Engineer: The target is a ferrous iron transporter FeoA-like domain-containing protein, and the binder is a nanobody, numbered sequentially rather than by an antibody scheme.

Target sequence: MKKGIKKLSSLATGKSAVIIEFEKDDLHIKLMEMGCVPGETVKIEKIAPLGDPISIMVAGYNLSLRKTEADHIWVEEI

Starting nanobody: EVQLVESGGGLVQAGGSLRLFCAASGFTLSDYHVAWLRQAPGKRREWVAMIFTSGGTHYADSVKDRFTISRDNAKNTVSLQMNSLKPEDTAIYFCAAFDPSEDITEENAAHWGQGTQVTVSS

Folding the sequences together gives this model.
Amino acid sequence: MKKGIKKLSSLATGKSAVIIEFEKDDLHIKLMEMGCVPGETVKIEKIAPLGDPISIMVAGYNLSLRKTEADHIWVEEI
Amino acid sequence: EVQLVESGGGLVQAGGSLRLFCAASGFTLSDYHVAWLRQAPGKRREWVAMIFTSGGTHYADSVKDRFTISRDNAKNTVSLQMNSLKPEDTAIYFCAAFDPSEDITEENAAHWGQGTQVTVSS
């Protein structure tokens, strides 16, 4: 918790973080099925020019998120 | 009046336990993420534990498995159970409430308590 807890959508390209918590249950279930669970490390690979979508590396593969999805994922920057 | 007030601090021997309370008045604490932070003399304030509006929790590595944060929405409080206390845990402990719409940083805290002293003697 050295830098506080951020929304995933607030994390800059190239930064890595650990997933801490999800705000919404249905988003949690969808992302958990894809391997995005608390304790996993994510890295921001690319943010599209309009801020959406956000491409992340997690659990060994790339995943593309809407900004609205990333807004509800809490992470701790490494 | 809107207030966040810590209580339960005191002097305790190493290996002992203490429970801190953070009570809100004038607002509904269950609408906020709540954290405990602590500051030892001459050191930066550090994050200790967090409880999200979802009920999920997160702990600093130095307190994992010794401290437990929990909510009591009926009493409008958050508590910190501190077990197996060490002299290194000596600090002023603060609770802070965070609006879910903001990043959780010291700068974004919506409410702060004034702090409660915890002293762990060897």
């Amino acid at each position: 918790m050295k830098k506080g807890i951020k929304k995933l959508s607030s994390l800059a390209t190239g930064k890595s973080a650990v997933i801490i918590e999800f705000e919404k249950d249905d988003l949690h279930i969808k992302l958990m099925e894809m391997g995005c669970v608390p304790g996993e490390t994510v890295k921001i690979e690319k943010i599209a020019p309009l801020g959406d979508p956000i491409s992340i590396m997690v659990a060994g593969y790339n995943l593309s998120l809407r900004k609205t999805e990333a807004d509800h994922i809490w992470v701790e920057e490494i | 009046e809107v207030q966040l007030v810590e209580s339960g601090g005191g002097l305790v021997q190493a290996g002992g336990s203490l429970r801190l309370f953070c009570a809100a008045s004038g607002f509904t604490l269950s609408d906020y993420h709540v954290a405990w932070l602590r500051q030892a003399p001459g050191k930066r304030r550090e994050w200790v534990a967090m409880i999200f509006t979802s009920g999920g929790t997160h702990y600093a590595d130095s307190v994992k498995d010794r401290f437990t944060i929990s909510r009591d929405n009926a009493k409008n409080t958050v508590s910190l159970q501190m077990n197996s206390l060490k002299p290194e845990d000596t600090a002023i402990y603060f609770c802070a409430a965070f609006d879910p719409s903001e990043d959780i940083t010291e700068e974004n805290a919506a409410h702060w308590g004034q702090g409660t002293q915890v002293t762990v003697s060897s």

Where is the site?

Analyst: It spans the target's N-terminal stretch from M1 to K7, the helix residue S10, the segment from I20 to K24, and the strand residues W74 and E76. Structures and outcomes alike are computed, not measured, with each mutation's effect inferred from how a prediction model rates the interface.

Engineer: The starting nanobody is our baseline until a candidate beats it. What does F52N in CDR2 do?

Analyst: The modelled interaction gets weaker. F52 lies against the target's I5, I20, E21 and W74, while the asparagine candidate cannot be placed reliably. A small polar amide is probably a poor substitute for an aromatic ring on this largely hydrophobic patch.

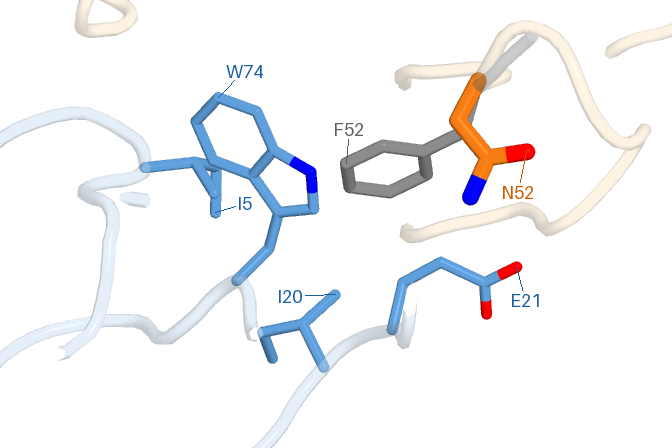
F52N laid onto the baseline's pose, with the old side chain gray, the new one orange, and target residues I5, I20, E21 and W74 blue. Here and below, any dashes link polar atoms that lie close in one sampled model; some don't hold up in repeat predictions, and the text doesn't count them.

Engineer: What about E102V in CDR3?

Analyst: It is predicted to be harmless, but brings no gain and is not kept. Glutamate only grazes the target's K7 and W74, and valine grazes just W74, so there seems little to lose.

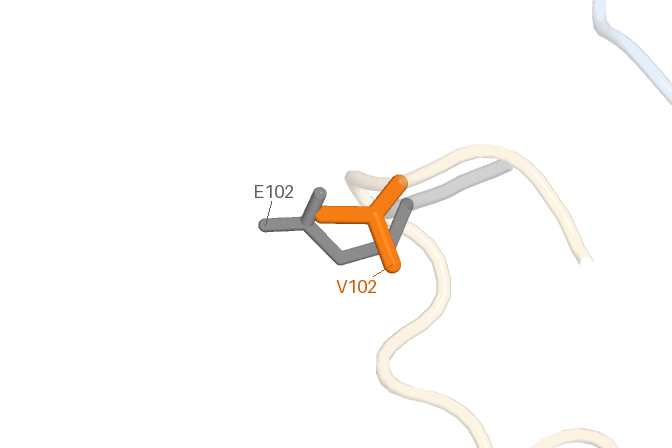
E102V, with no target residue near enough to draw.

Engineer: And I104L, in the same loop?

Analyst: That candidate underperforms in silico. I104 forms a backbone-to-backbone hydrogen bond with the target's I5 and rests against I5 and W74. With leucine, no dependable pose emerges. The two are equal in size, so isoleucine's branch near the backbone may matter, both for fit and for favoring an extended, strand-like shape.

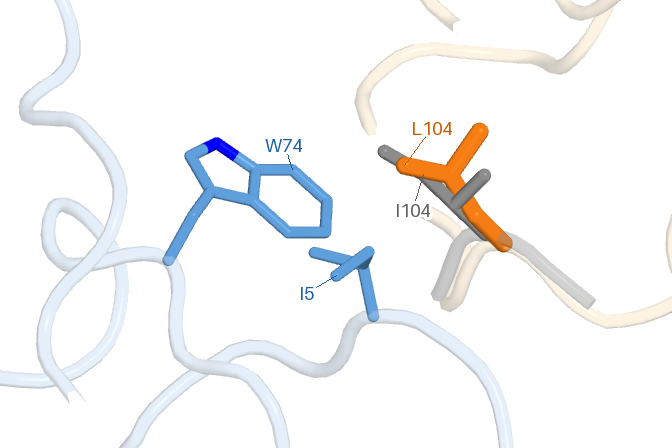
I104L beside target residues I5 and W74.

Engineer: How does M50I in CDR2 fare?

Analyst: The modelled interaction gets stronger, and this becomes the baseline. Methionine contacts the target's I5; isoleucine keeps that contact and adds the target's M1. A compact, less flexible hydrophobic side chain seems to suit the space between them.

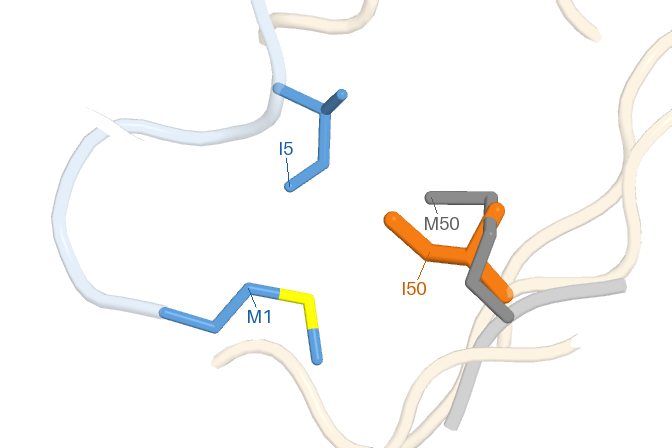
M50I with the target's M1 and I5.

Engineer: What happens with P100M in CDR3?

Analyst: It ties by the score, so proline stays. P100 sits at the fringe of the target's K7, E23 and W74, and methionine merely brushes K7, finding no substantial packing despite its length.

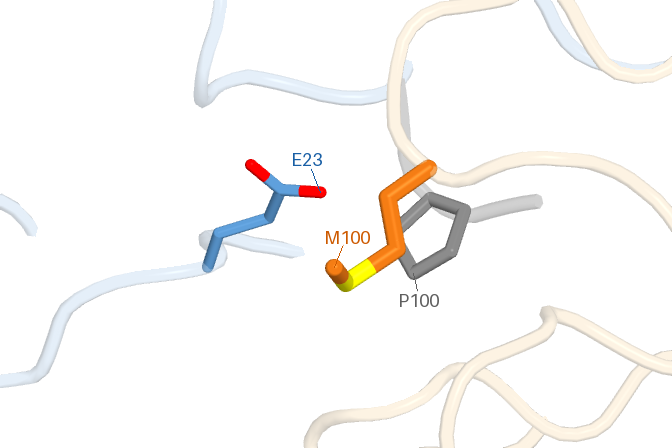
P100M near target residue E23.

Engineer: What does G56Y do in CDR2?

Analyst: It is predicted to be harmful. Glycine hardly reaches the target's E21, whereas tyrosine lies against both I20 and E21. The added contact does not explain the result; perhaps the loop needs the backbone freedom of glycine.

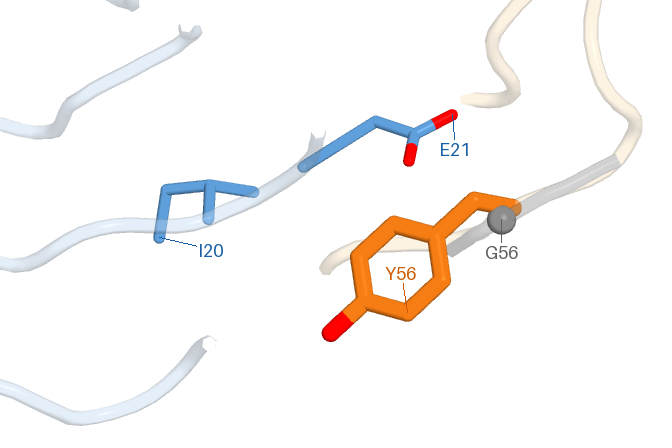
G56Y alongside the target's I20 and E21.

Engineer: Back in CDR3, how about P100F?

Analyst: The modelled interaction is about unchanged, and so the baseline stands. The ring only skims the target's E23 and W74, without proline's light touch on K7. Elsewhere, the binder's H58 gains contact with the target's I5, to no evident net benefit.

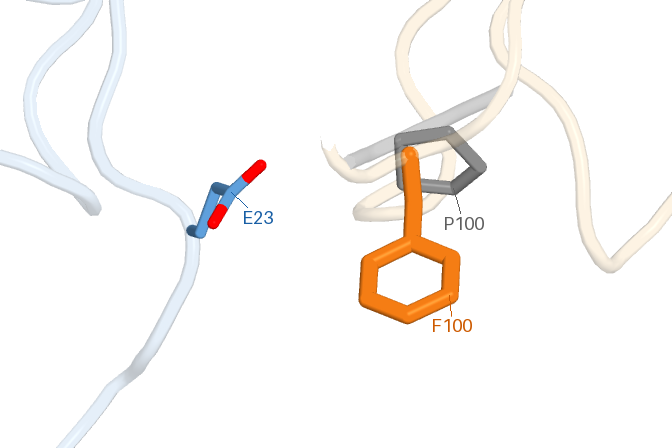
P100F with target residue E23.

Engineer: And E102L?

Analyst: It performs on a par with the baseline in silico and is set aside. Like glutamate, leucine is only loosely near the target's K7 and W74, which suggests that neither charge nor hydrophobicity counts for much here.

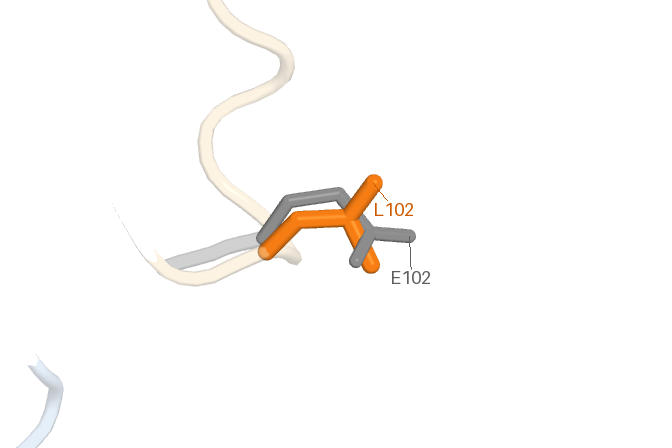
E102L, with no target residue within drawing range.

Engineer: What comes of T105I in CDR3?

Analyst: It is superior by the score and joins M50I in the baseline. Threonine makes glancing contact with the target's K3, while isoleucine settles against K6. Lysine has a long hydrocarbon stem beneath its charge, which plausibly offers isoleucine a nonpolar surface.

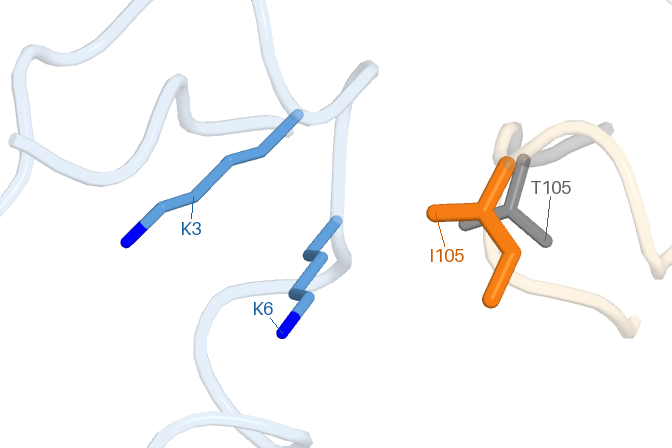
T105I beside the target's K3 and K6.

Engineer: What if position 50 changes again, with I50F?

Analyst: The modelled interaction weakens, so isoleucine stays. Phenylalanine still meets the target's I5 but loses M1, and the binder's H58 and framework residue W47 lose M1 too. The ring may be too bulky, displacing the target's N-terminus.

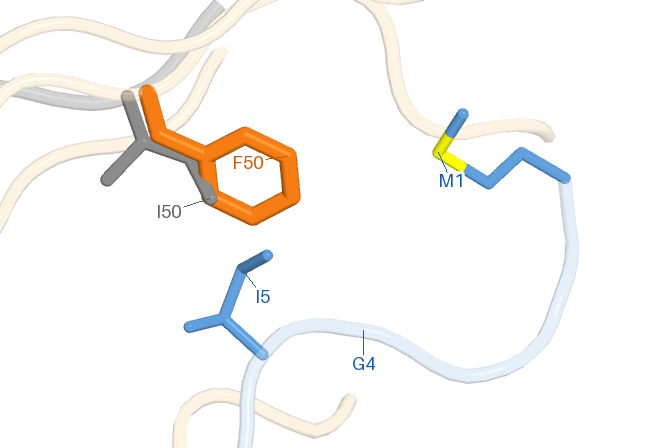
I50F with target residues M1, G4 and I5.

Engineer: How does D99P in CDR3 compare?

Analyst: It outperforms the baseline in silico and is carried forward. Neither aspartate nor proline has a consistent contact with the target, so contacts offer no explanation. Proline restricts the backbone and might hold CDR3 in a suitable shape, though removing the charge could also matter.

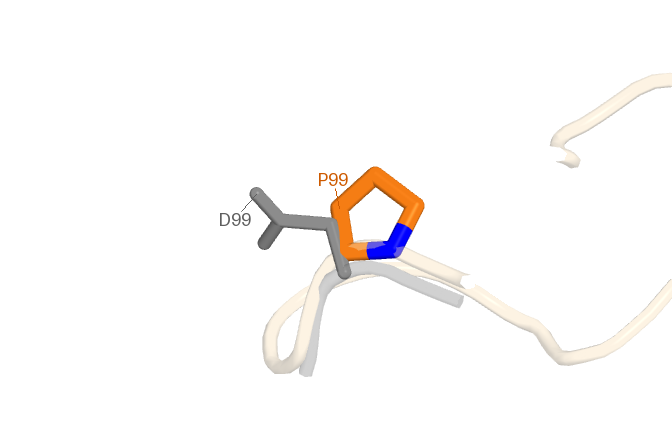
D99P, with no target residue close enough to show.

Engineer: With M50I+T105I+D99P in place, what does I105F do?

Analyst: It is inferior by the score. In this baseline's model, I105 only brushes the target's K3, so its K6 contact is not constant. Phenylalanine spreads across K3, G4 and K6, but the binder's H58 loses the target's I5. The larger group may gain local contact at the expense of the overall fit.

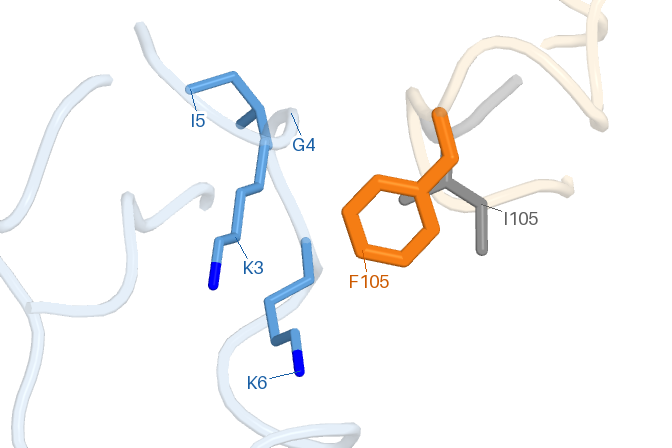
I105F among the target's K3, G4, I5 and K6.

Engineer: What about H33N in CDR1?

Analyst: It is predicted to be helpful and enters the baseline. Histidine presses against the target's W74, which asparagine scarcely reaches. Meanwhile, the backbone hydrogen bond to the target's K7 passes from the binder's S101 to P100. The smaller residue may let CDR3 settle differently, though the contacts do not establish that as the cause.

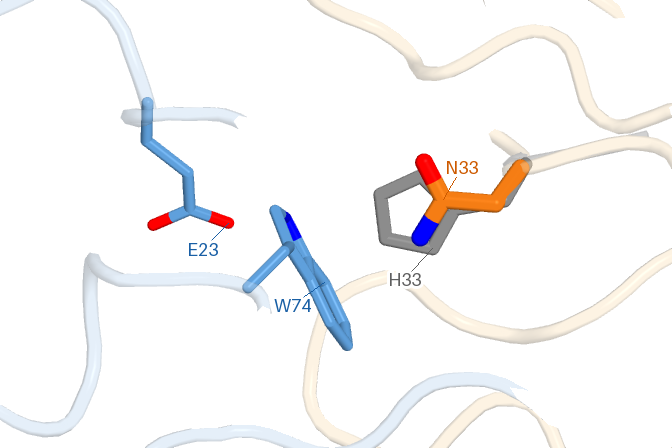
H33N near target residues E23 and W74.

Engineer: And H58M in CDR2?

Analyst: This one underperforms in silico. Both side chains contact the target's M1, I5 and I20, but histidine hydrogen-bonds to E76, where methionine only rests against it. The binder's I105 also loses the target's K6. Histidine's pairing of a flat ring with polar nitrogens probably suits this boundary between hydrophobic and acidic surface.

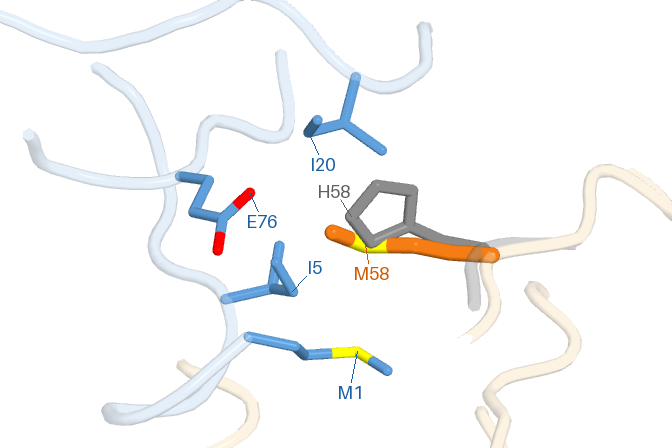
H58M with the target's M1, I5, I20 and E76.

Engineer: How does G56R turn out?

Analyst: The modelled interaction gets weaker. Arginine lies along the target's E21 and forms a salt bridge with it, where glycine makes almost no contact. As with tyrosine, extra contact accompanies a poorer result, suggesting that the loop prefers glycine's flexibility or small size.

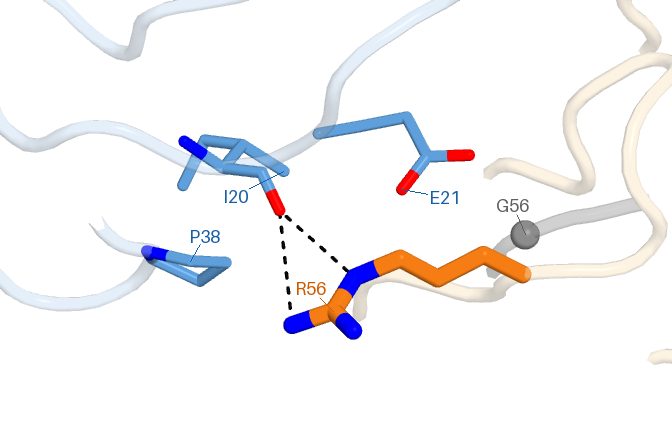
G56R alongside target residues I20, E21 and P38.

Engineer: What is the effect of D103T in CDR3?

Analyst: The prediction is that it does harm. Aspartate sits against the target's K6 and hydrogen-bonds to S10 and the backbone of K7. Threonine keeps only the K6 contact. The binder's W47, I50 and H58 also lose the target's G4, I5 and M1, respectively, so the aspartate may help position the wider interface.

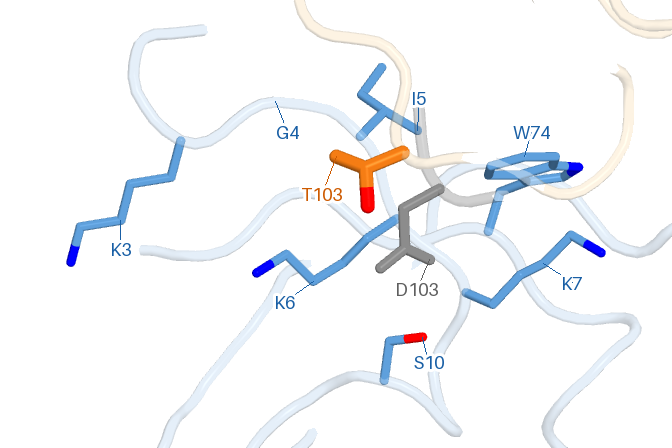
D103T amid the target's K3, G4, I5, K6, K7, S10 and W74.

Engineer: What about E102Q?

Analyst: It is level by the score and is not adopted. Glutamine drops the negative charge while keeping the same faint contacts with the target's K7 and W74. Together with valine and leucine, it points to a tolerant position.

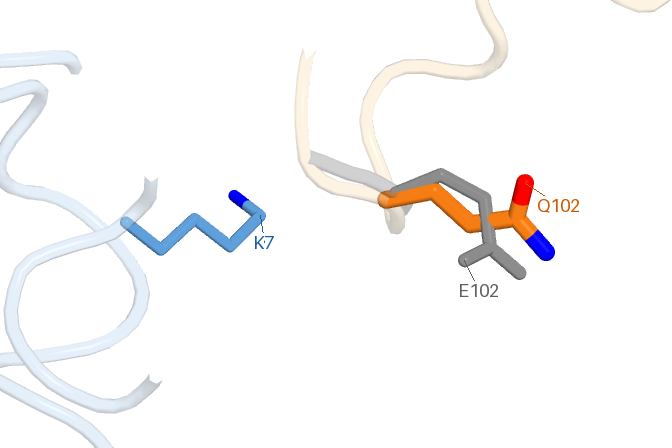
E102Q near target residue K7.

Engineer: And D103S?

Analyst: It is inferior by the score, so aspartate remains. Serine preserves the contact with the target's K6 and the hydrogen bond to the K7 backbone, but loses the bond to S10. Threonine loses it too, which suggests that aspartate's reach matters, perhaps along with its negative charge beside these lysines.

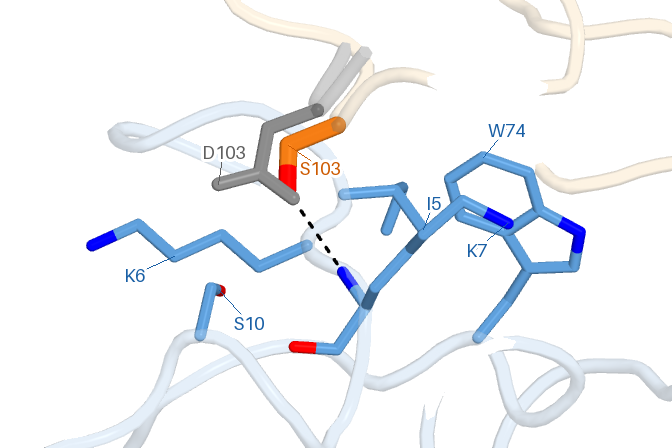
D103S with the target's I5, K6, K7, S10 and W74.

Engineer: Which design comes out best overall?

Analyst: The one carrying H33N+M50I+D99P+T105I. It far outperforms the starting nanobody in silico, and its interface is predicted with confidence.

Final sequence: EVQLVESGGGLVQAGGSLRLFCAASGFTLSDYNVAWLRQAPGKRREWVAIIFTSGGTHYADSVKDRFTISRDNAKNTVSLQMNSLKPEDTAIYFCAAFPPSEDIIEENAAHWGQGTQVTVSS

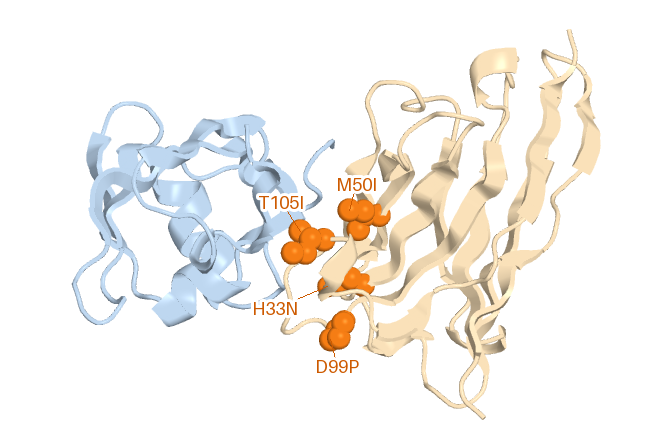
The whole final complex, with the target pale blue, the binder pale orange, and side chains that differ from the start as orange spheres.

Engineer: So what does this target want from a binder?

Analyst: The predictions favor closely fitted hydrophobic side chains over the target's M1, I5, I20 and W74. On the binder, that means an aromatic F52 and isoleucines at 50 and 104, with W47 covering the target's M1 and G4, and I105 beside its K6.

They also favor well-placed polar groups: the binder's D103 bonding to the target's S10 and K7 backbone, and H58 to the target's E76. The modelled interface further includes hydrogen bonds from the binder's S54 to E21, and from its P100 and I104 backbones to K7 and I5. Binder residues N33, G56 and P99 are preferred despite little or no contact, possibly for loop shape, while the substitutions at 100 and 102 make little difference.

The changes to avoid, by these predictions, are a small polar residue at 52, leucine at 104, phenylalanine at 50 or 105, large side chains at 56, and replacements that give up hydrogen bonds at 58 or 103. Added contact alone, even a salt bridge, does not ensure a stronger modelled interaction.